Biochemist: This site asks a binder to deal with acidic and basic side chains, aromatic rings and exposed backbone, all close together on helices and loops. Where should it offer a hydrogen bond, and where a nonpolar surface? The target is an Arm DNA-binding domain-containing protein from Pseudomonas, possibly just one domain of it, and the binder is an antibody Fv.

Target sequence: MIDKMPTGVEMNGKQLRIWFIFNGQRCREPLEGISKVNKAAIAYADNKRRTILTEIKEGRFDYAAHFPKSPRAACSQALAALR

Starting Fv: VH: QVQLQQSGADLVRPGASVKLSCTASGFFVSINFLHWVKQRPEQGLEWIGRINPSLGIIKYAPKFQDKATLTADTSSNTAYLQLSSLTSEDTAVYYCGRGLYLLSWGQGTTLTVSS VL: DIVMTQSQKLMSTSVGDRVSITCKASQIVLVSLAWYQQKPGQSPKPLIYLISNRHTGVPDRFTGSGSGTDFTLTINNVQSDDLADYFCLQSHSSVDTFGAGTKLELK

Predicted starting complex, target first:
């Protein structure tokens, strides 16, 4: 367990993962493209989470834009395609 | 395939108003953010604002607060930019764009304001 | 409003070179930073969003990096097709703002 992890940033095995609340549900997403977990990687994860929270608060969060390979992004895209 | 088709070039007189259109295919305007962007050769790209009809959100850049009005007609899947009290400063190409990070753009509409 | 500054208005390069185009924000913008390419007579083409995510169809030789207020678009192995204007955009605040642009031309 890495000490002093920012809120909502966590280890999932050897990968960084963030969690956040969206539409009343807790979402967890791994951060892709991180080859080693260091201070810079943790800072990026924290900044990405804070960006997501701001976008949710302002009603402009696009799940698929942030997590294009997530199974939950496919669900979000299907809802957007419905009239 | 996502497409944004904008209305044709327009020539208008100072003091008039104009309404530019952006018709979407491959997605619904009613549930998406649509953005408008102004481009003058010397001024670069200027973000005008965005609209999302289902969320009831319309946001303008302060510079355009009293110049621009964003609307949408969900039955025709079309977003509109209305510009009022036109001056030569409004001569530009106007683009519409889709989504949070403007990942799809229309082809642009050239507006010329001339006496 | 957050001011986005692209300090180089014009950059000269050669095919095969590595070029770095910079963008500086007047305030921290977290990860809400995008890059666009525009050629004469065309609408802007999205390249990069969220600092480093390439848009669909954008070649690997385009990379985005940076944090805080300082961001960079890097073009490796520049091709003649890459000669264009490049703009950054921030979407952190409720009002989006563009940089003034950097024109990339051949020496």
């Amino acid at each position: 367990m890495i000490d002093k992890m920012p809120t909502g940033v966590e280890m999932n095995g050897k990968q960084l993962r963030i969690w956040f609340i969206f539409n009343g549900q807790r979402c967890r997403e791994p951060l892709e493209g991180i080859s080693k977990v260091n201070k810079a990687a943790i800072a990026y994860a924290d900044n990405k989470r804070r960006t997501i929270l701001t976008e949710i608060k302002e009603g402009r969060f696009d799940y698929a834009a942030h997590f294009p390979k997530s199974p939950r992004a496919a669900c979000s895209q299907a809802l957007a395609a419905l009239r | 395939q996502v497409q944004l088709q904008q209305s044709g070039a327009d020539l208008v007189r100072p003091g008039a108003s104009v309404k530019l259109s952006c018709t979407a295919s491959g997605f619904f305007v009613s549930i998406n953010f649509l953005h408008w962007v102004k481009q003058r050769p010397e001024q670069g790209l200027e973000w005008i604002g965005r609209i999302n009809p289902s969320l009831g959100i319309i946001k303008y850049a302060p510079k355009f607060q009293d110049k621009a009005t964003l609307t949408a007609d969900t039955s025709s899947n079309t977003a509109y930019l209305q510009l009022s009290s036109l001056t030569s400063e409004d001569t530009a190409v106007y683009y519409c764009g889709r989504g949070l990070y403007l990942l799809s753009w229309g082809q642009g509409t050239t507006l010329t304001v001339s006496s | 409003d957050i001011v986005m500054t692209q300090s180089q208005k014009l950059m000269s390069t050669s095919v095969g070179d590595r070029v770095s185009i910079t963008c500086k924000a007047s305030q921290i913008v977290l990860v809400s930073l995008a890059w666009y390419q525009q050629k004469p007579g065309q609408s802007p083409k999205p390249l990069i969003y969220l600092i480093s995510n390439r848009h669909t169809g954008v070649p690997d030789r385009f990379t985005g990096s940076g944090s805080g207020t300082d961001f960079t678009l890097t073009i490796n192995n520049v091709q003649s097709d890459d000669l264009a204007d490049y703009f950054c955009l921030q979407s952190h605040s409720s009002v989006d703002t563009f940089g003034a642009g950097t024109k990339l031309e051949l020496k």

Structural biologist: The structures and binding outcomes here are all computed, and none is measured. H: and L: mark the antibody's heavy and light chains, and residues without a prefix belong to the target. Numbering runs sequentially along each chain, with no antibody scheme. Each variant is compared with the incumbent, the best design so far.

At the start, L:Val31 rests against Tyr44, Asn47, Lys48 and Thr51 on a target helix. H:Phe33 and H:Leu100 lie against the loop residue Arg60, while L:Ser91 and L:His92 make backbone hydrogen bonds with it.

Biochemist: What comes of pairing H:isoleucine 57 to histidine with L:leucine 30 to tyrosine?

Structural biologist: Predicted binding is about the same, so the starting design remains the incumbent. In CDR-H2, histidine only grazes Glu58 and Gly59, as isoleucine does. In CDR-L1, tyrosine covers the same Asn47 and Arg50 as leucine. Neither new ring finds a hydrogen-bond partner.

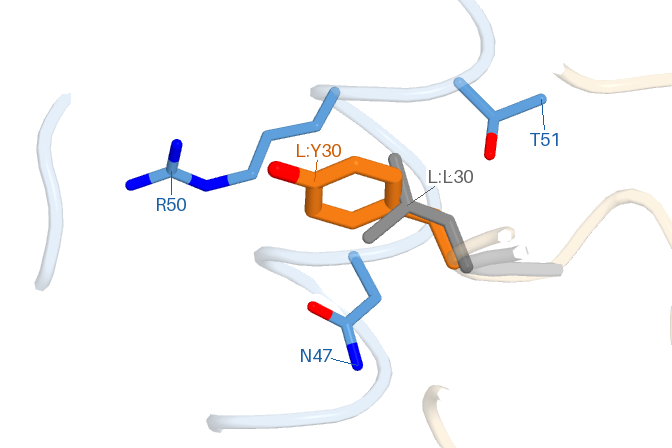
L:leucine 30 to tyrosine near Asn47, Arg50 and Thr51, with the old side chain gray, the new one orange and target residues blue. Here and below, any dashes link polar atoms that lie close in one sampled model; only those that persist from model to model count as bonds in the text.

Biochemist: And H:phenylalanine 28 to tryptophan?

Structural biologist: It is predicted to be harmless, with no gain. Neither ring at this CDR-H1 position keeps steady contact with the target, so the extra aromatic surface seems to go unused.

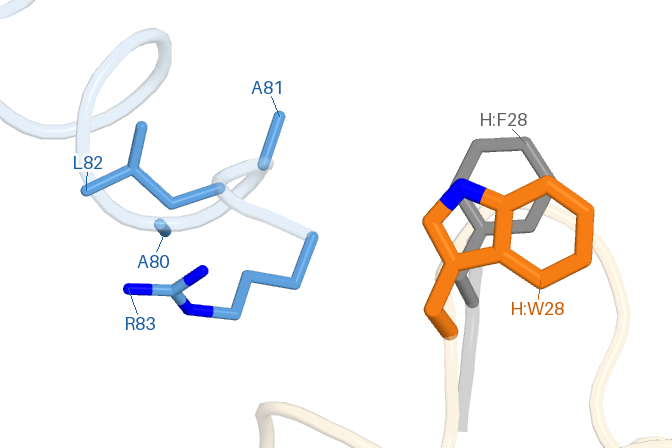
H:phenylalanine 28 to tryptophan, shown with Ala80, Ala81, Leu82 and Arg83.

Biochemist: How does H:leucine 55 to lysine fare?

Structural biologist: This variant is predicted to bind more tightly and becomes the incumbent. Both side chains merely brush Gly59 from CDR-H2, though H:Leu100 gains contact with Asp62. Lysine may suit an exposed edge better than leucine, but no salt bridge appears, and the contacts leave the gain largely unexplained.

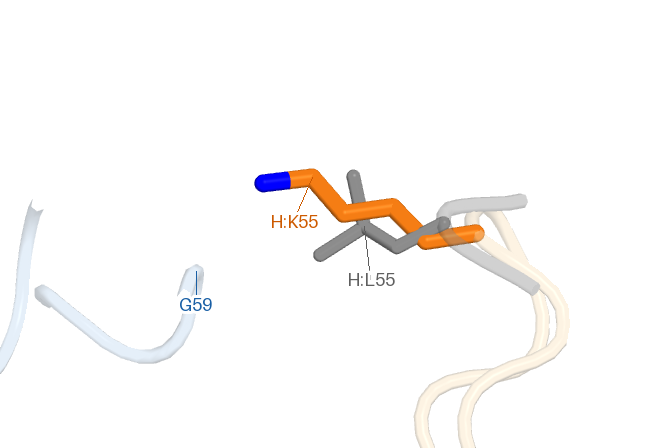
H:leucine 55 to lysine beside Gly59.

Biochemist: What about L:serine 91 to asparagine, in CDR-L3?

Structural biologist: Predicted binding is weaker, and serine stays. The backbone hydrogen bond with Arg60 survives, so the differences lie elsewhere. H:Leu100 moves from Asp62 to Arg60, H:Tyr101 and L:Val31 gain hydrogen bonds, and L:Leu50 loses its backbone bond with Tyr44. That mixed exchange gives no clear cause.

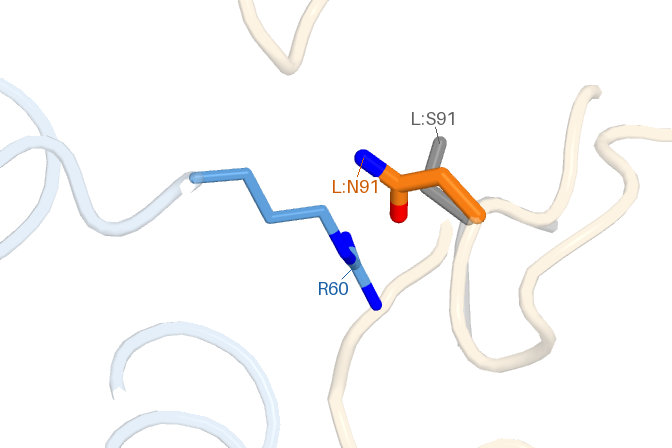
L:serine 91 to asparagine beside Arg60.

Biochemist: Suppose we take L:asparagine 53 to glutamine.

Structural biologist: The edit is predicted to be helpful and is carried forward. Asparagine in CDR-L2 scarcely reaches Tyr44, whereas glutamine, one methylene longer, hydrogen-bonds to Lys48. L:Tyr49 also gains a bond to the Ala65 backbone, and H:Leu100 trades Asp62 for Arg60. In this setting, the extra reach plausibly lets the amide find a partner.

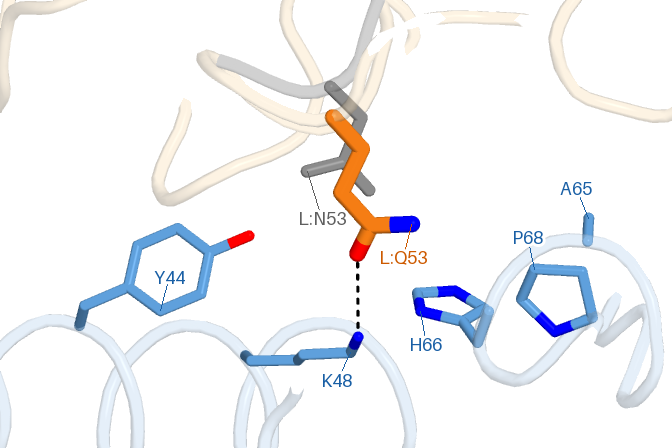
L:asparagine 53 to glutamine, shown with Tyr44, Lys48, Ala65, His66 and Pro68.

Biochemist: What does L:serine 91 to asparagine do on this incumbent?

Structural biologist: Here predicted binding is essentially unchanged, and serine is retained. The backbone bond with Arg60 persists, and L:Val31 gains one with Thr51. The earlier penalty therefore looks dependent on context, though asparagine offers no advantage in either setting.

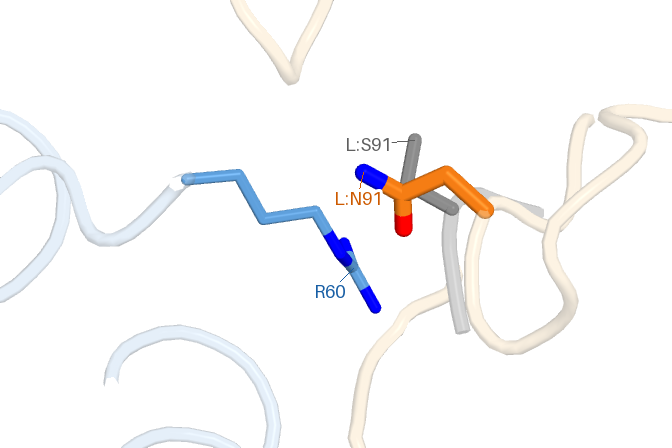
L:serine 91 to asparagine, again beside Arg60.

Biochemist: And H:glycine 99 to serine together with L:tyrosine 49 to phenylalanine?

Structural biologist: The pair is predicted to be neutral and is not kept. Serine gives CDR-H3 a hydrogen bond to Asp62 where glycine has no steady contact, and H:Phe33 also reaches Asp62. At framework position L:49, removing the hydroxyl removes the bond to the Ala65 backbone. Gain and loss may cancel, but neither edit is seen alone.

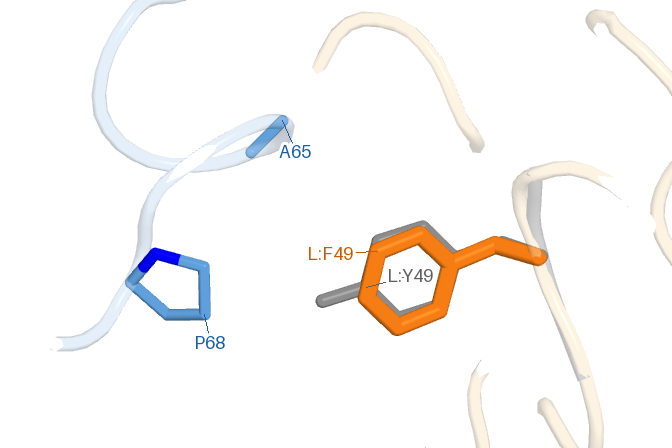
L:tyrosine 49 to phenylalanine near Ala65 and Pro68.

Biochemist: What happens with L:tyrosine 49 to arginine and L:leucine 50 to phenylalanine?

Structural biologist: The variant is predicted to bind about as well as the incumbent, which stands. Arginine, another hydrogen-bond donor, keeps the link to the Ala65 backbone. Phenylalanine preserves leucine's contacts with Tyr44 and His66 and adds Ala65, while H:Leu100 loses Arg60. The new side chains seem mostly to repeat the old jobs.

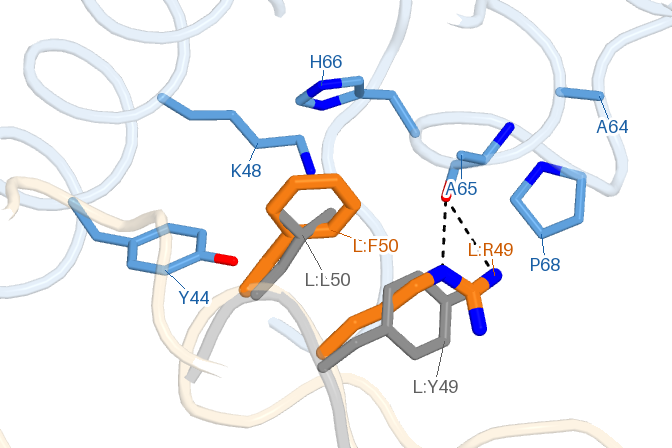
L:tyrosine 49 to arginine and L:leucine 50 to phenylalanine, shown with Tyr44, Lys48, Ala65 and His66.

Biochemist: How about L:isoleucine 51 to aspartate?

Structural biologist: That is predicted to be harmful. Isoleucine in CDR-L2 sits against Tyr44, while aspartate makes no lasting target contact. L:Leu30 also loses Arg50 and L:Val31 loses Thr51, although H:Phe33 picks up Phe61 and Asp62. A short, charged side chain is probably a poor substitute for hydrocarbon beside that ring, so isoleucine stays.

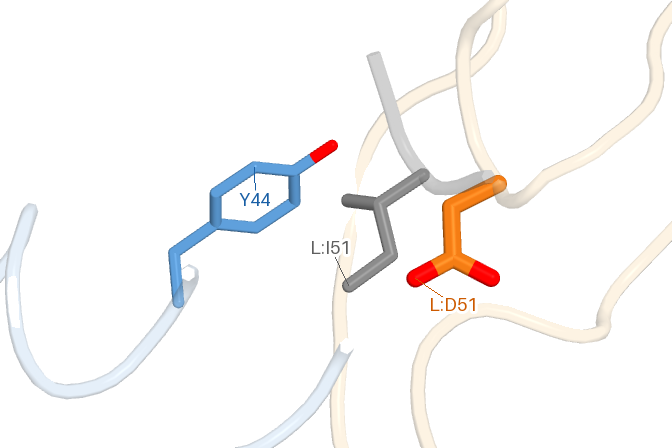
L:isoleucine 51 to aspartate beside Tyr44.

Biochemist: What of H:tyrosine 101 to glutamine combined with L:serine 94 to arginine?

Structural biologist: There is little change in predicted binding, so neither is adopted. Tyrosine in CDR-H3 hydrogen-bonds to Glu55 and His66 and touches Ala65, and glutamine gives all of that up. In CDR-L3, arginine forms a salt bridge with Glu58, which serine hardly reaches. The charge pair may offset the lost ring, though contacts shift elsewhere too.

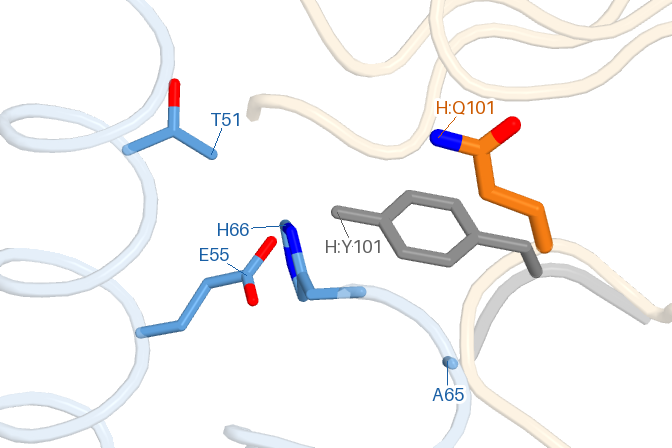
H:tyrosine 101 to glutamine, shown with Thr51, Glu55, Ala65 and His66.

Biochemist: And L:serine 91 to glutamate?

Structural biologist: Predicted binding holds level, and the incumbent stays. An acid near Arg60 might suggest a salt bridge, but only the existing backbone hydrogen bond appears. Serine, asparagine and glutamate all make it, which suggests that this contact depends little on the side chain.

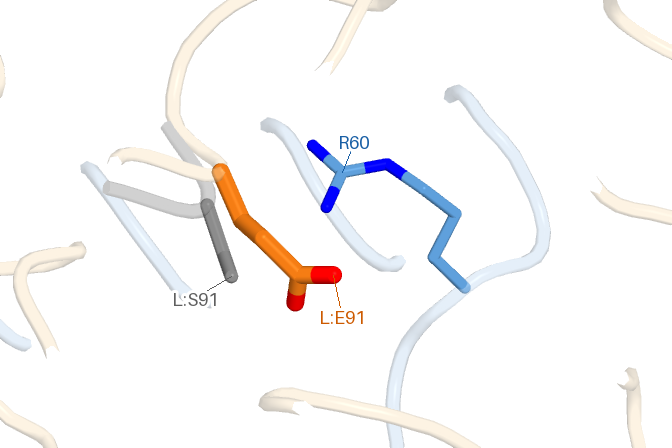
L:serine 91 to glutamate beside Arg60.

Biochemist: What do L:serine 52 to phenylalanine and L:histidine 92 to glutamine do together?

Structural biologist: Predicted binding is stronger, and both edits enter the incumbent. Serine in CDR-L2 only skims Tyr44, whereas phenylalanine lies against Gly33, Ile34 and Tyr44, a surface well suited to a nonpolar ring. Glutamine in CDR-L3 keeps the backbone bond with Arg60 and adds a hydrogen bond to Thr51.

The heavy chain adjusts too. H:Phe33 gains Phe61 and Asp62, and H:Ile31 gains Gln77, while CDR-H3 loses contacts with Glu55 and Arg60. Either edit, or both, could account for the improvement.

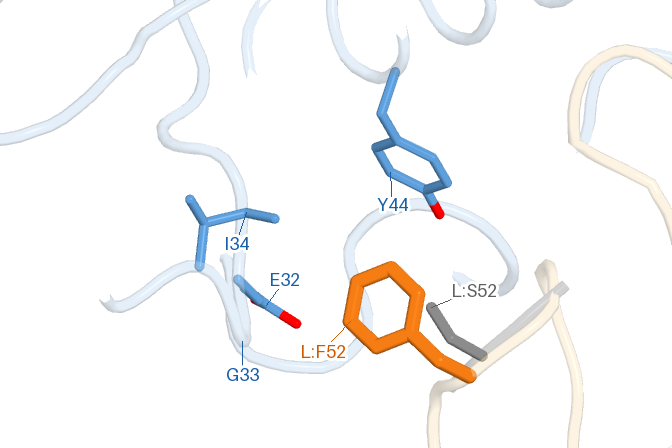
L:serine 52 to phenylalanine, shown with Glu32, Gly33, Ile34 and Tyr44.

Biochemist: Then consider L:valine 31 to phenylalanine.

Structural biologist: It is predicted to bind far worse and is dropped. Valine nestles among Tyr44, Asn47, Lys48 and Thr51, but phenylalanine keeps only Tyr44 and Lys48. Across the interface, H:Ile31 loses Gln77, and H:Phe33 loses Phe61 and Asp62. I infer that the ring is too bulky to sit against this helix without disturbing the wider fit.

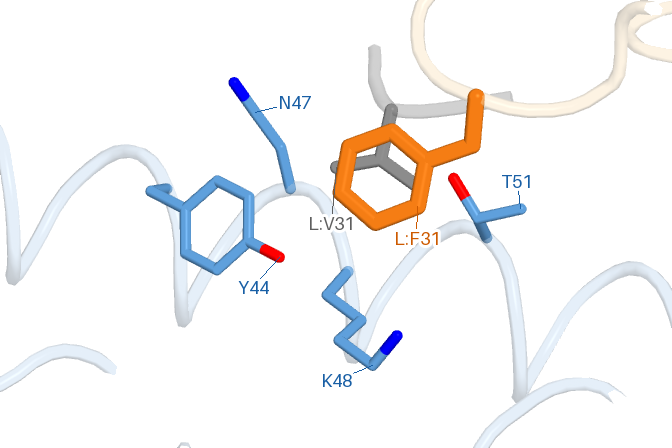
L:valine 31 to phenylalanine among Tyr44, Asn47, Lys48 and Thr51.

Biochemist: What about the reversal, L:glutamine 53 to asparagine?

Structural biologist: It is predicted to be harmless, though glutamine remains. In this incumbent, glutamine bonds to the Glu32 backbone instead of Lys48. Asparagine gives up that bond and only brushes Glu32, Gly33 and Tyr44, while L:Tyr49 gains Pro68. Glutamine's advantage seems to depend on its surroundings, perhaps mattering less with L:Phe52 next door.

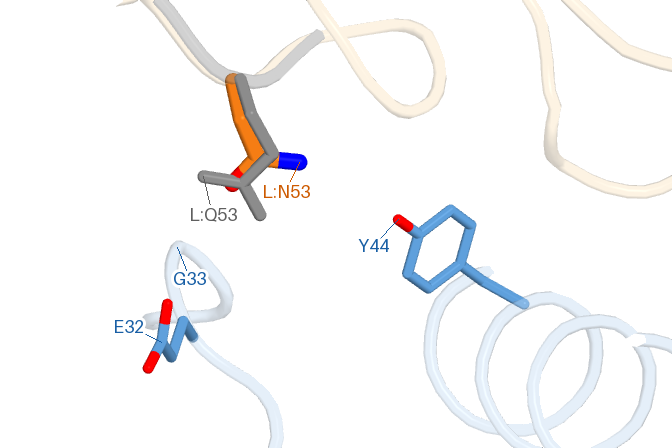
L:glutamine 53 to asparagine near Glu32, Gly33 and Tyr44.

Biochemist: And H:leucine 100 to isoleucine with H:tyrosine 101 to arginine?

Structural biologist: Predicted binding is much the same, leaving the incumbent in place. Isoleucine still touches Asp62 but lacks leucine's backbone bond with it. Arginine keeps tyrosine's contact with Ala65 but loses the bond to His66. Since both bonds go without an evident cost, this part of CDR-H3 appears fairly tolerant.

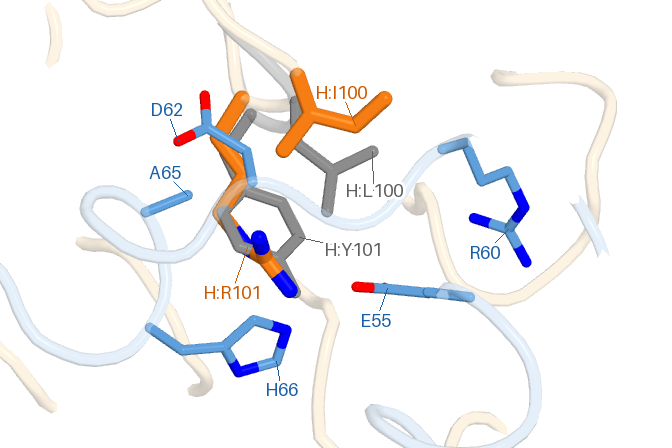
H:leucine 100 to isoleucine and H:tyrosine 101 to arginine, shown with Glu55, Arg60, Asp62, Ala65 and His66.

Biochemist: How does L:serine 32 to tyrosine fare alongside L:serine 93 to glycine?

Structural biologist: The variant is predicted to bind more weakly, so both serines stay. In CDR-L1, tyrosine turns marginal contacts into packing against Thr51 and hydrogen bonds to Glu55 and Arg60. In CDR-L3, glycine loses serine's faint contact with Arg60. The antibody also shifts on the target: CDR-H3 regains Glu55 and Arg60, but H:Ile31 leaves Gln77 and Ala81, and H:Phe33 leaves Phe61. That displacement may outweigh the new bonds, though neither edit can be singled out.

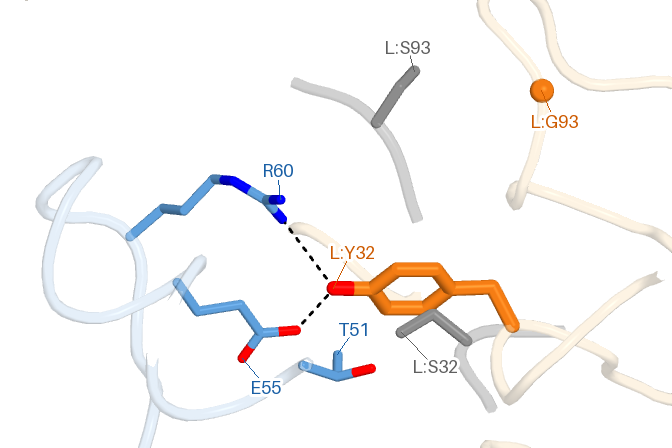
L:serine 32 to tyrosine and L:serine 93 to glycine, shown with Thr51, Glu55 and Arg60.

Biochemist: What follows from H:phenylalanine 33 to lysine plus L:valine 31 to tyrosine?

Structural biologist: Predicted binding is much weaker, and neither is kept. Lysine in CDR-H1 bonds to the Phe61 backbone, but gives up the ring's packing on Phe61 and Asp62 and puts a positive charge against Arg60. Tyrosine adds hydrogen bonds to Lys48 and His66 yet loses Asn47, and H:Ile31 again leaves Gln77. Bulk at L:31 is a likely culprit, given phenylalanine's result there alone, but lysine may contribute.

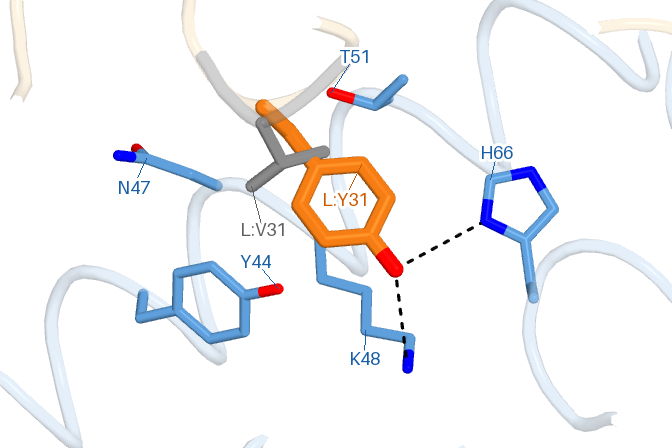
L:valine 31 to tyrosine among Tyr44, Asn47, Lys48, Thr51 and His66.

Biochemist: And L:leucine 30 to valine?

Structural biologist: This one is predicted to bind worse, so leucine stays. Both residues touch Asn47, but with valine, L:Ile51 loses Tyr44, L:Phe52 loses Ile34, and H:Tyr101 loses its bond to His66. The shorter, beta-branched side chain may seat the light chain differently, whereas the larger tyrosine is tolerated in the earlier pair. The local contact alone does not explain the loss.

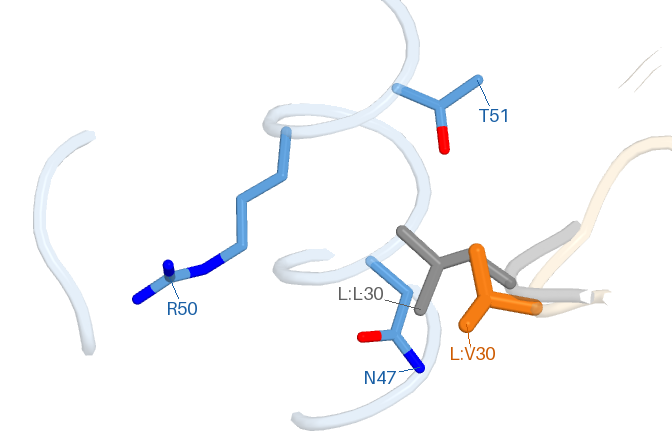
L:leucine 30 to valine near Asn47, Arg50 and Thr51.

Biochemist: Which design comes out best overall?

Structural biologist: The one carrying H:leucine 55 to lysine, L:serine 52 to phenylalanine, L:asparagine 53 to glutamine and L:histidine 92 to glutamine. It is predicted to bind far better than the starting design, and its interface is modelled with confidence.

Final Fv: VH: QVQLQQSGADLVRPGASVKLSCTASGFFVSINFLHWVKQRPEQGLEWIGRINPSKGIIKYAPKFQDKATLTADTSSNTAYLQLSSLTSEDTAVYYCGRGLYLLSWGQGTTLTVSS VL: DIVMTQSQKLMSTSVGDRVSITCKASQIVLVSLAWYQQKPGQSPKPLIYLIFQRHTGVPDRFTGSGSGTDFTLTINNVQSDDLADYFCLQSQSSVDTFGAGTKLELK

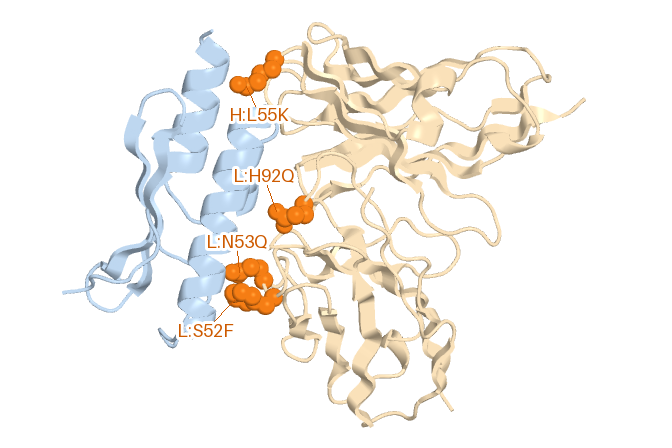
The whole final complex, with the target pale blue, the binder pale orange and the side chains that differ from the start as orange spheres.

Biochemist: So what does this target want from a binder?

Structural biologist: The predictions favor a close, nonpolar fit around the Tyr44 helix: compact valine at L:31, leucine over valine at L:30, and hydrophobic isoleucine at L:51. They also favor a ring at L:52, against Gly33, Ile34 and Tyr44, together with glutamine at L:92, bonding to Thr51, although those two are supported only as a pair. Glutamine at L:53 is predicted to help in one setting and to be dispensable in another.

On the Arg60 loop, the best design uses backbone hydrogen bonds at L:91 and L:92 and the ring of H:Phe33, with lysine preferred to leucine at the H:55 edge for unclear reasons. H:Ile31 reaches Gln77 and Ala81, while the contacts of H:Leu100 and H:Tyr101 look more replaceable.

The predictions argue against aromatic bulk at L:31, aspartate at L:51, and adding hydrogen bonds at the expense of the packing that seats both chains on the target.